A tyrosine sits on a helix at the heart of this site, with a threonine beside it, a pair of glutamines further along and several arginines around it. The target is an ArsR family transcriptional regulator from Halobacteria, possibly just one domain of it, and the binder is an antibody Fv. Every structure here is computed, as is every verdict on whether a change helps or hurts binding; nothing is measured.

Target sequence: MTLSNSDLRDVDRDLLEYLLEGRVTPVYARERMNDEGRREVTSTYLGQRLQRLEEHDHVRNLYETGLYELIDDPREREGD

Starting antibody: VH: EVQLVESGAEVKKPGSSVKVSCKASGGTFSSSLITWVRQAPGQGLEWVGGFTVFRGTANYAQKFQGRVTITADESTSTAYMELTSLTSEDTAVYYCARQDLFLGDTSYPWGQGTLVTVSS VL: DIQLTQSPSSLSASVGDRVTITCQASQDIDGSLNWYQQKPGKAPNLLIYDADRLQTGVPSRFRGSGSGTDFTFTISSLQPEDIATYYCQQGITYPETFGQGTRLEIK

Antibody residues carry H: or L: for the heavy or light chain and are numbered sequentially along each chain. Residues without a prefix belong to the target. Each mutant is compared with the parent sequence, the best design so far.

At the start, the light chain surrounds that tyrosine, Tyr45, and makes salt bridges to Arg9, Arg49 and Glu55. The heavy chain reaches Thr44 and a patch around Val27.

Q: What does L:Y49L/L:I92Q do?

A: Computed binding goes down, and the model finds no reliable placement for the antibody. Framework residue L:Tyr49 only grazes the target, but L:Ile92 in CDR-L3 rests against Val41 and Tyr45 and shares a backbone hydrogen bond with Thr42. Polar glutamine may suit that greasy spot poorly, though either change could be responsible.

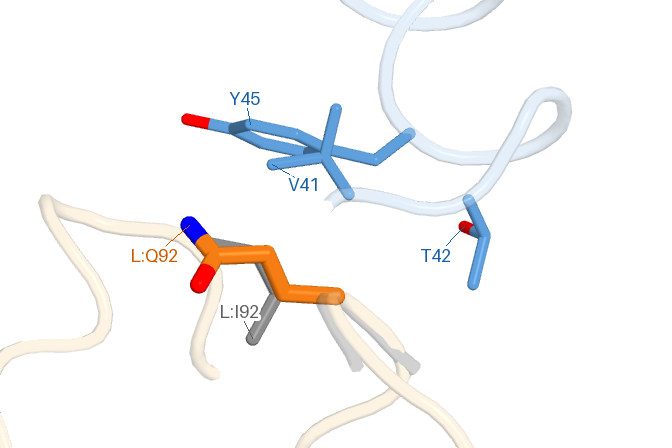
L:I92Q near Val41, Thr42 and Tyr45, with the old side chain gray, the new one orange and target residues blue. Here and below, any dashes link polar atoms that lie close in one sampled model; the text follows the consensus of the predictions, so the two can differ.

Q: How does H:F102L/L:G91E/L:I92L fare?

A: It is predicted to be deleterious, with no dependable pose. The CDR-H3 ring covering Thr25 and Val27 becomes a smaller leucine, and L:Gly91, whose backbone bonds to Thr42, acquires a charged side chain. Either could hurt, and the effect of L:I92L cannot be separated out.

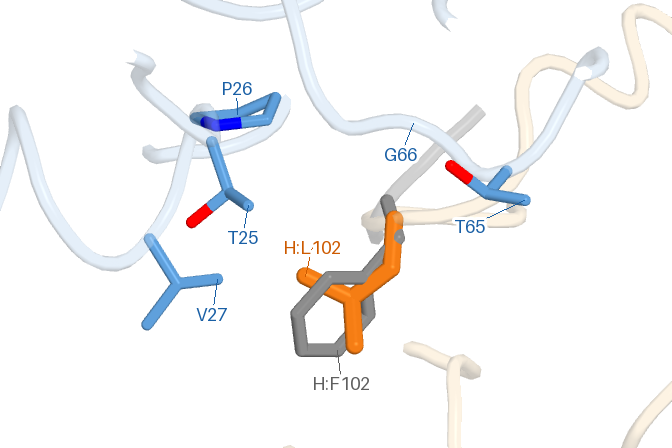
H:F102L among Thr25, Pro26, Val27, Thr65 and Gly66.

Q: What about H:G104V/L:S32G/L:Y49K?

A: The modelled interaction gets much stronger, and this becomes the parent sequence. H:Val104 lies against Gly47 and Gln51, which glycine hardly reached, and L:Lys49 meets Gln48. L:Gly32 gives up serine's contact with Tyr45, perhaps letting the light chain settle closer: L:Asp28 and L:Asp50 gain backbone hydrogen bonds to Arg39 and Arg52, although H:Asp105 loses one to Gln51. No single change can claim the credit.

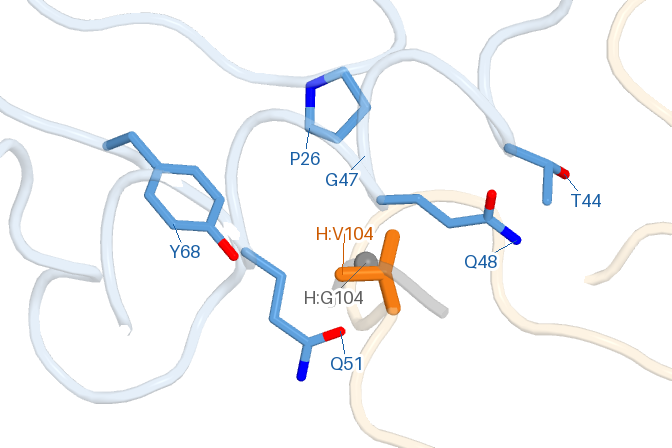
H:G104V with Gly47, Gln48, Gln51 and Tyr68.

Q: What happens with H:F102A/L:I92P?

A: Computed binding drops sharply and the pose becomes uncertain. Alanine removes the ring from Thr25 and Val27. Proline has no backbone NH and restricts the loop's shape, which could disturb the pairing with Thr42.

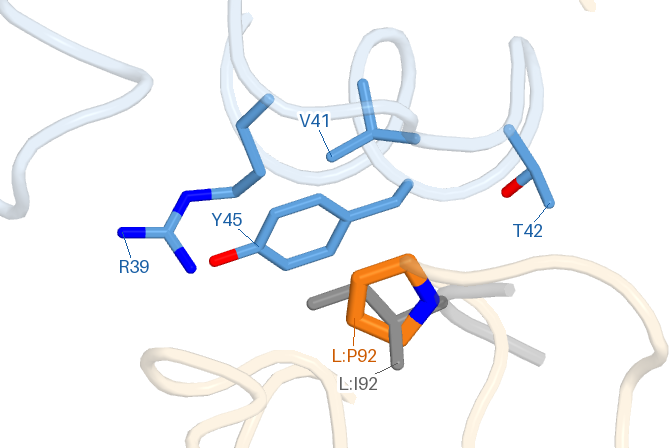
L:I92P beside Val41, Thr42 and Tyr45.

Q: And H:L101N/L:D50L/L:G91S?

A: This mutant is predicted to bind more weakly. H:Asn101 gains contact with Pro26 and a backbone hydrogen bond to Tyr68, while L:Ser91 keeps the bond to Thr42. In CDR-L2, however, L:Asp50 had salt bridges to Arg9, Arg49 and Arg52. Leucine still nestles against the helix but cannot balance those charges, which is the likeliest cost.

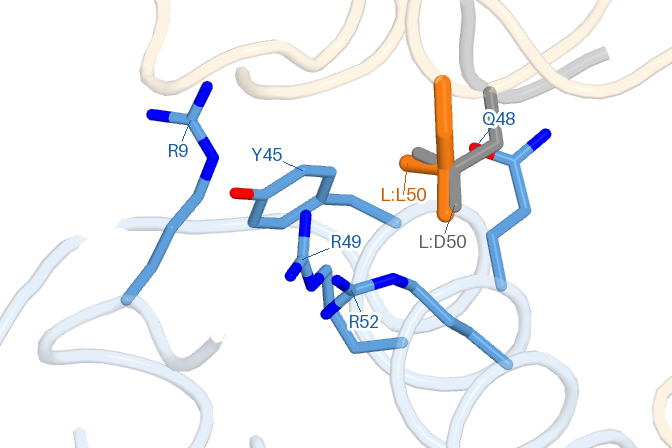
L:D50L among Arg9, Tyr45, Gln48, Arg49 and Arg52.

Q: Where does H:R55L/H:V104S/L:K49Y lead?

A: The modelled interaction gets weaker. In CDR-H2, H:Leu55 trades a salt bridge with Glu31 for contact with Val27. H:Ser104 leaves Gly47 and Gln51 to bond with Glu54, and the restored L:Tyr49 lacks lysine's contact with Gln48. H:Phe102 also slides from Thr25 and Val27 toward Thr65 and Gly66. The new contacts apparently fail to repay the old.

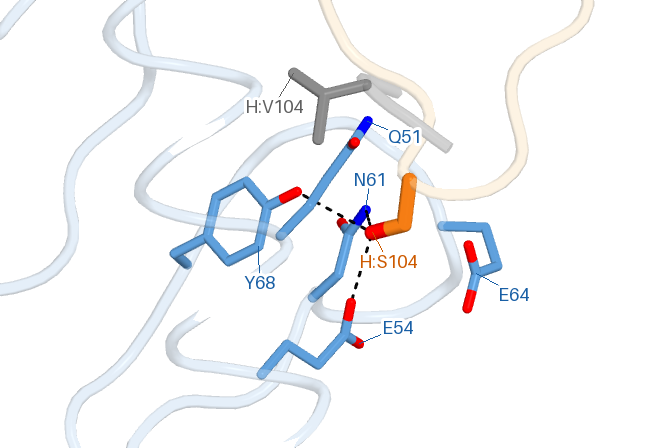
H:V104S near Gln51, Glu54 and Tyr68, with the old binder laid onto the new pose.

Q: What is the effect of H:L101R/H:D105T/L:G32F?

A: It is predicted to be very harmful, leaving no trustworthy pose. Arginine replaces a leucine at the fringe of the interface, threonine replaces an aspartate bonded to Gln51, and a large ring replaces the glycine near Tyr45. Crowding is plausible, but the three effects are entangled.

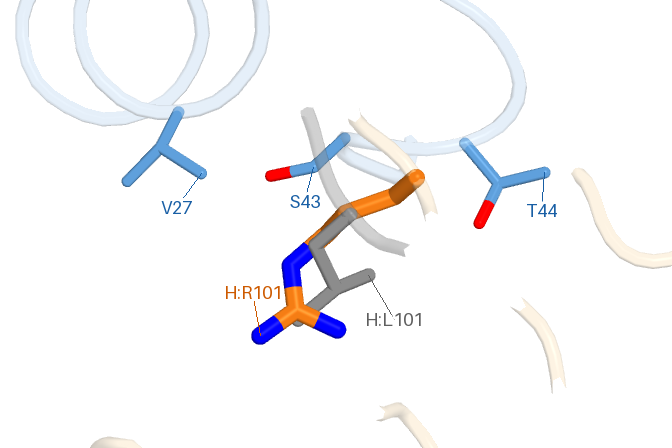
H:L101R near Val27, Ser43 and Thr44, with the mutant laid onto the earlier design's pose.

Q: How about H:V104T/H:D105H/L:R53N?

A: Computed binding falls. H:Thr104 keeps valine's contacts and adds a hydrogen bond to Tyr68, while H:His105 bonds to Glu54 in place of Gln51. But L:Asn53 loses arginine's salt bridge to Glu55 and hydrogen bond to Gln51, and L:Asp50 lets go of Arg52. Those lost charge pairs may outweigh the new hydrogen bonds.

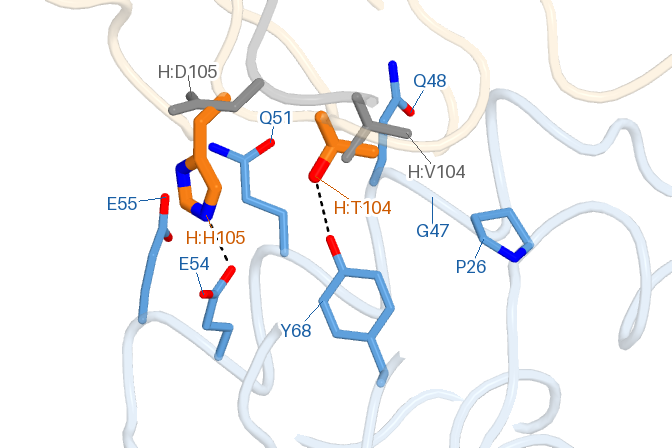
H:V104T/H:D105H with Gly47, Gln51, Glu54 and Tyr68.

Q: What does L:G32M do alone?

A: It is predicted to be strongly deleterious, and the antibody has no clear placement. This CDR-L1 glycine only brushes Arg9 and Tyr45, so there is little contact to lose. More likely there is no room for a long side chain, which would also fit the phenylalanine mutant.

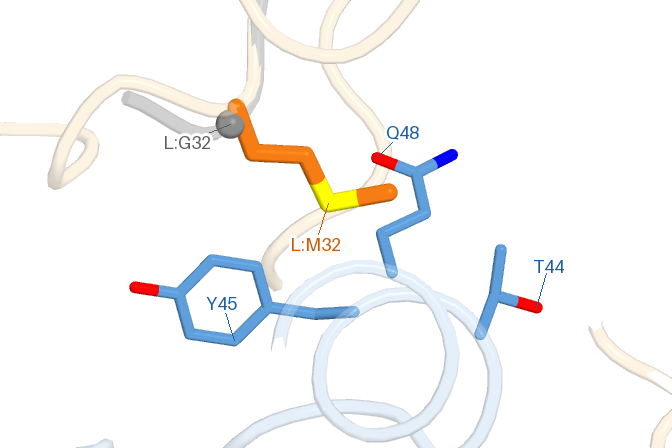
L:G32M beside Thr44, Tyr45 and Gln48.

Q: And L:D52T?

A: The modelled interaction gets far weaker, with no credible pose. L:Asp52 in CDR-L2 forms a salt bridge with Arg52 of the target. Threonine is polar but neutral, so the charge itself probably matters.

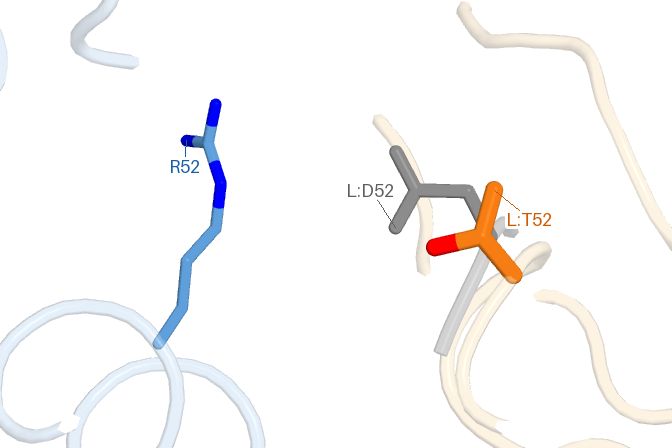
L:D52T next to the target's Arg52.

Q: What comes of H:D105P/L:A51P/L:Y94K?

A: Computed binding goes down steeply, and the placement is unreliable. H:Asp105 loses the side chain that bonds to Gln51, and L:Tyr94 loses the ring lying against Thr42. Proline at L:51 could also distort the loop between two aspartates that bind arginines. Any of these might be responsible.

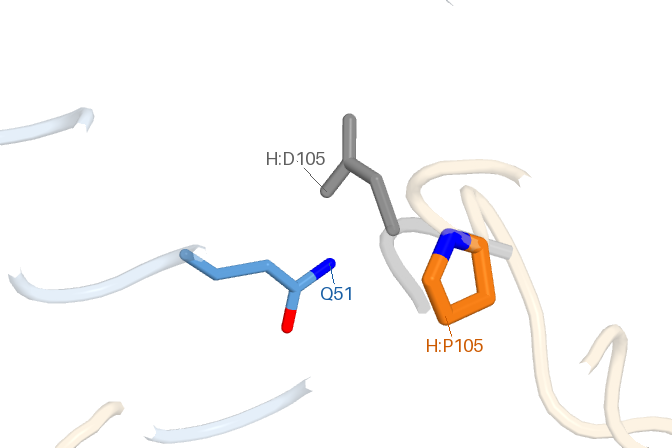
H:D105P next to Gln51.

Q: What happens with L:D30N?

A: The mutant is predicted to bind more weakly. L:Asp30 in CDR-L1 leans on Arg9 and Tyr45, hydrogen-bonds to Tyr45 and forms a salt bridge with Arg39. Asparagine has backbone-mediated hydrogen bonds to Arg9 and Tyr45 but no salt bridge. Since the two side chains are nearly the same shape, the missing charge is the likely cause.

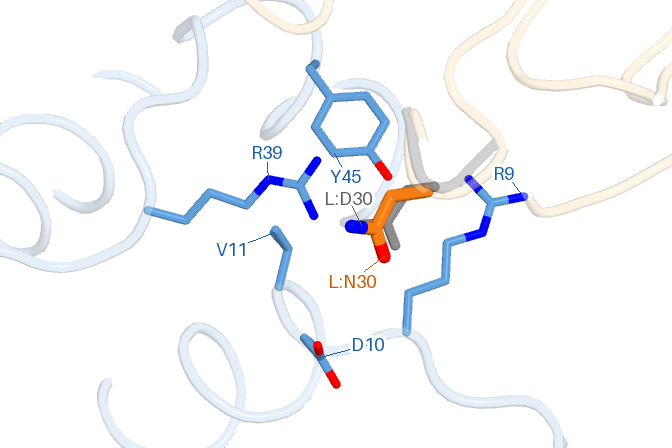
L:D30N among Arg9, Arg39 and Tyr45.

Q: How does H:L101Y/L:R53S turn out?

A: It is predicted to be highly deleterious, and no firm pose emerges. Tyrosine adds bulk near Ser43 and Thr44, while serine is too short and lacks the charge to replace arginine at Gln51 and Glu55.

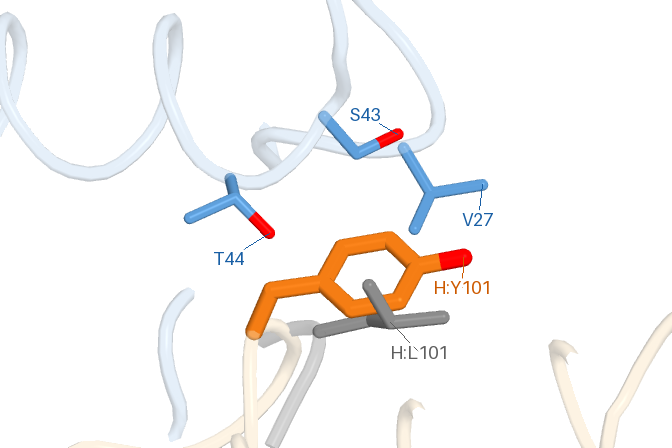
H:L101Y near Val27, Ser43 and Thr44, with the mutant laid onto the earlier design's pose.

Q: What about L:R53V by itself?

A: Computed binding goes down a long way. Valine merely skims Arg52, losing the bonds to Gln51 and Glu55. The loss spreads, as L:Asp50 releases Arg52 just as it did in the mutant with asparagine here. L:Arg53 seems both to grip the helix and to hold its own loop in position.

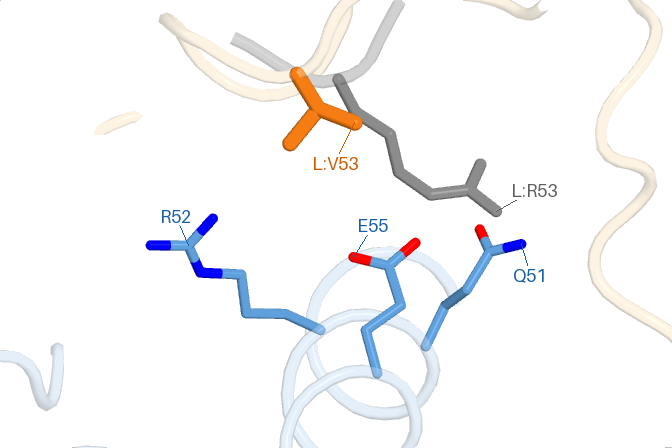
L:R53V with Gln51, Arg52 and Glu55.

Q: What does H:L103G/L:I92L bring?

A: It is predicted to be beneficial and becomes the parent sequence. L:Leu92 preserves isoleucine's contacts with Val41, Thr42 and Tyr45. H:Gly103 gives up leucine's contact with Thr65 but makes a backbone hydrogen bond to Gln51. H:Val104 shifts over to Glu64 and Thr65, and H:Leu101 reaches Ser43. Glycine may let CDR-H3 settle into a better fit, though neither change is tested alone.

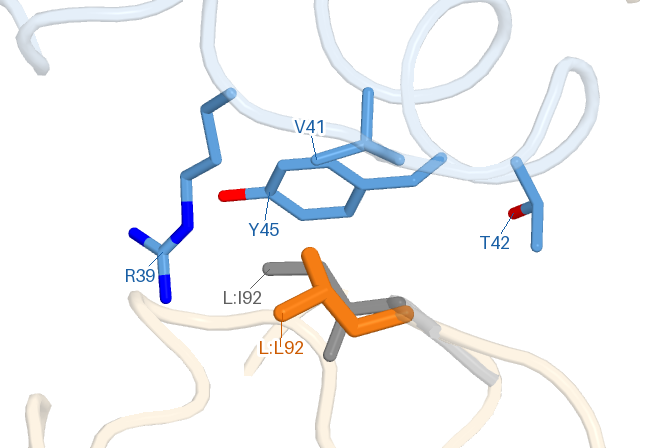
L:I92L beside Val41, Thr42 and Tyr45.

Q: What follows from H:V104R?

A: The modelled interaction weakens. Arginine touches Glu64 and bonds to its backbone, but forms no salt bridge and loses Thr65. H:Leu101 leaves Ser43, and H:Phe102 abandons Thr25 and Val27, much as in the mutant with serine at H:104. A compact, branched side chain here may keep that ring seated.

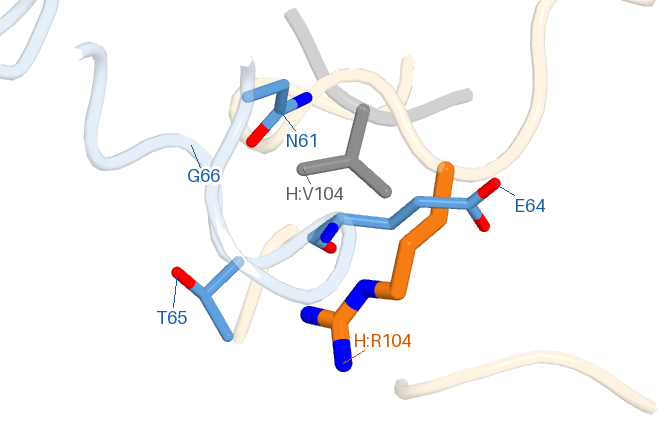
H:V104R with Asn61, Glu64, Thr65 and Gly66.

Q: And L:N34T?

A: This mutant is predicted to bind more tightly and takes over as the parent sequence. Both asparagine and threonine only just reach Gln48, so direct contacts do not explain the gain. Elsewhere, L:Asp28 and L:Asp30 gain salt bridges to Arg39, while H:Tyr108 loses contact with Thr44. A subtle repositioning of CDR-L1 is one possibility.

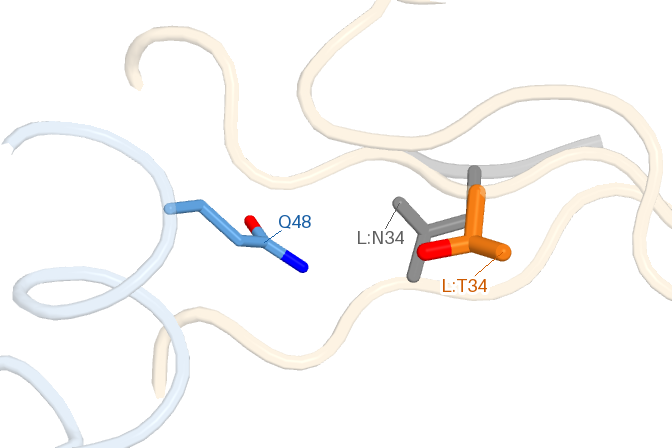
L:N34T near Gln48.

Q: What is the result of H:F102D/L:L92Q?

A: It is predicted to be severely harmful, with no convincing pose. Both changes put polar groups where hydrophobic side chains cover the target, one at Thr25 and Val27, the other at Val41 and Tyr45. Their separate costs are unknown.

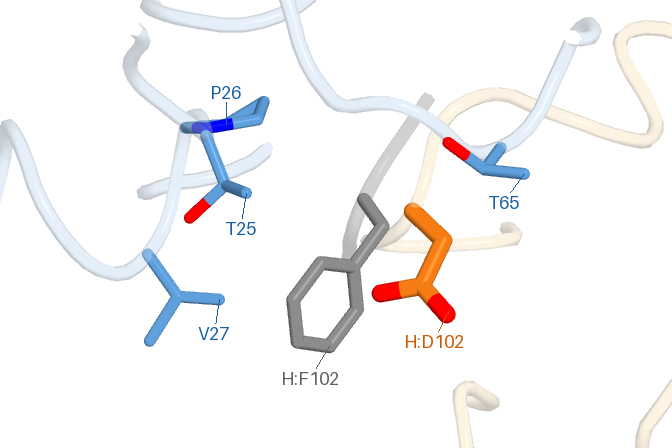
H:F102D near Thr25, Pro26, Val27 and Thr65, with the mutant laid onto the earlier design's pose.

The best design overall carries H:L103G/H:G104V/L:S32G/L:N34T/L:Y49K/L:I92L. It is predicted to bind far more tightly than the starting antibody, and its interface is modelled with confidence.

Final antibody: VH: EVQLVESGAEVKKPGSSVKVSCKASGGTFSSSLITWVRQAPGQGLEWVGGFTVFRGTANYAQKFQGRVTITADESTSTAYMELTSLTSEDTAVYYCARQDLFGVDTSYPWGQGTLVTVSS VL: DIQLTQSPSSLSASVGDRVTITCQASQDIDGGLTWYQQKPGKAPNLLIKDADRLQTGVPSRFRGSGSGTDFTFTISSLQPEDIATYYCQQGLTYPETFGQGTRLEIK

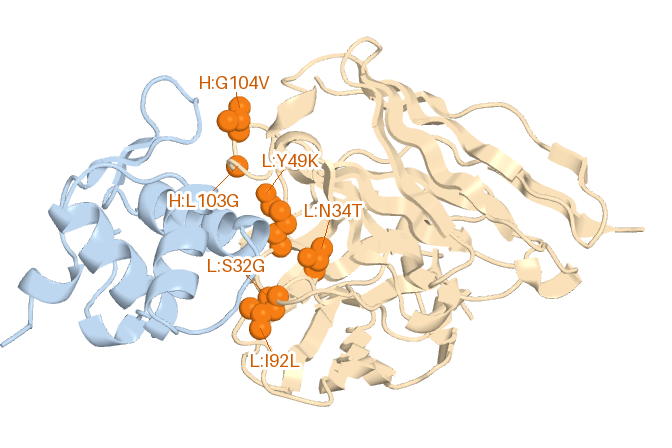
The whole final complex, with the target pale blue, the binder pale orange and side chains that differ from the start as orange spheres.

So what does this target want? The predictions most clearly favor matched charges on the light chain: aspartates at L:28 and L:30 for Arg39, aspartates at L:50 and L:52 for Arg49 and Arg52, and arginine at L:53 for Glu55. Single changes support this at L:30, L:52 and L:53. They also support threonine over asparagine at L:34, valine over arginine at H:104, and glycine over methionine at L:32, where space near Tyr45 seems tight.

On less direct evidence, the predictions favor leucine or isoleucine at L:92 against Val41 and Tyr45, with the backbone of L:91 and L:92 free to bond to Thr42. They also favor phenylalanine at H:102 over Thr25 and Val27, arginine at H:55 facing Glu31, glycine at H:103 and lysine at L:49. They argue against neutralizing the salt bridges, adding bulk at L:32, putting polar groups on the hydrophobic patches and introducing prolines into the contact loops.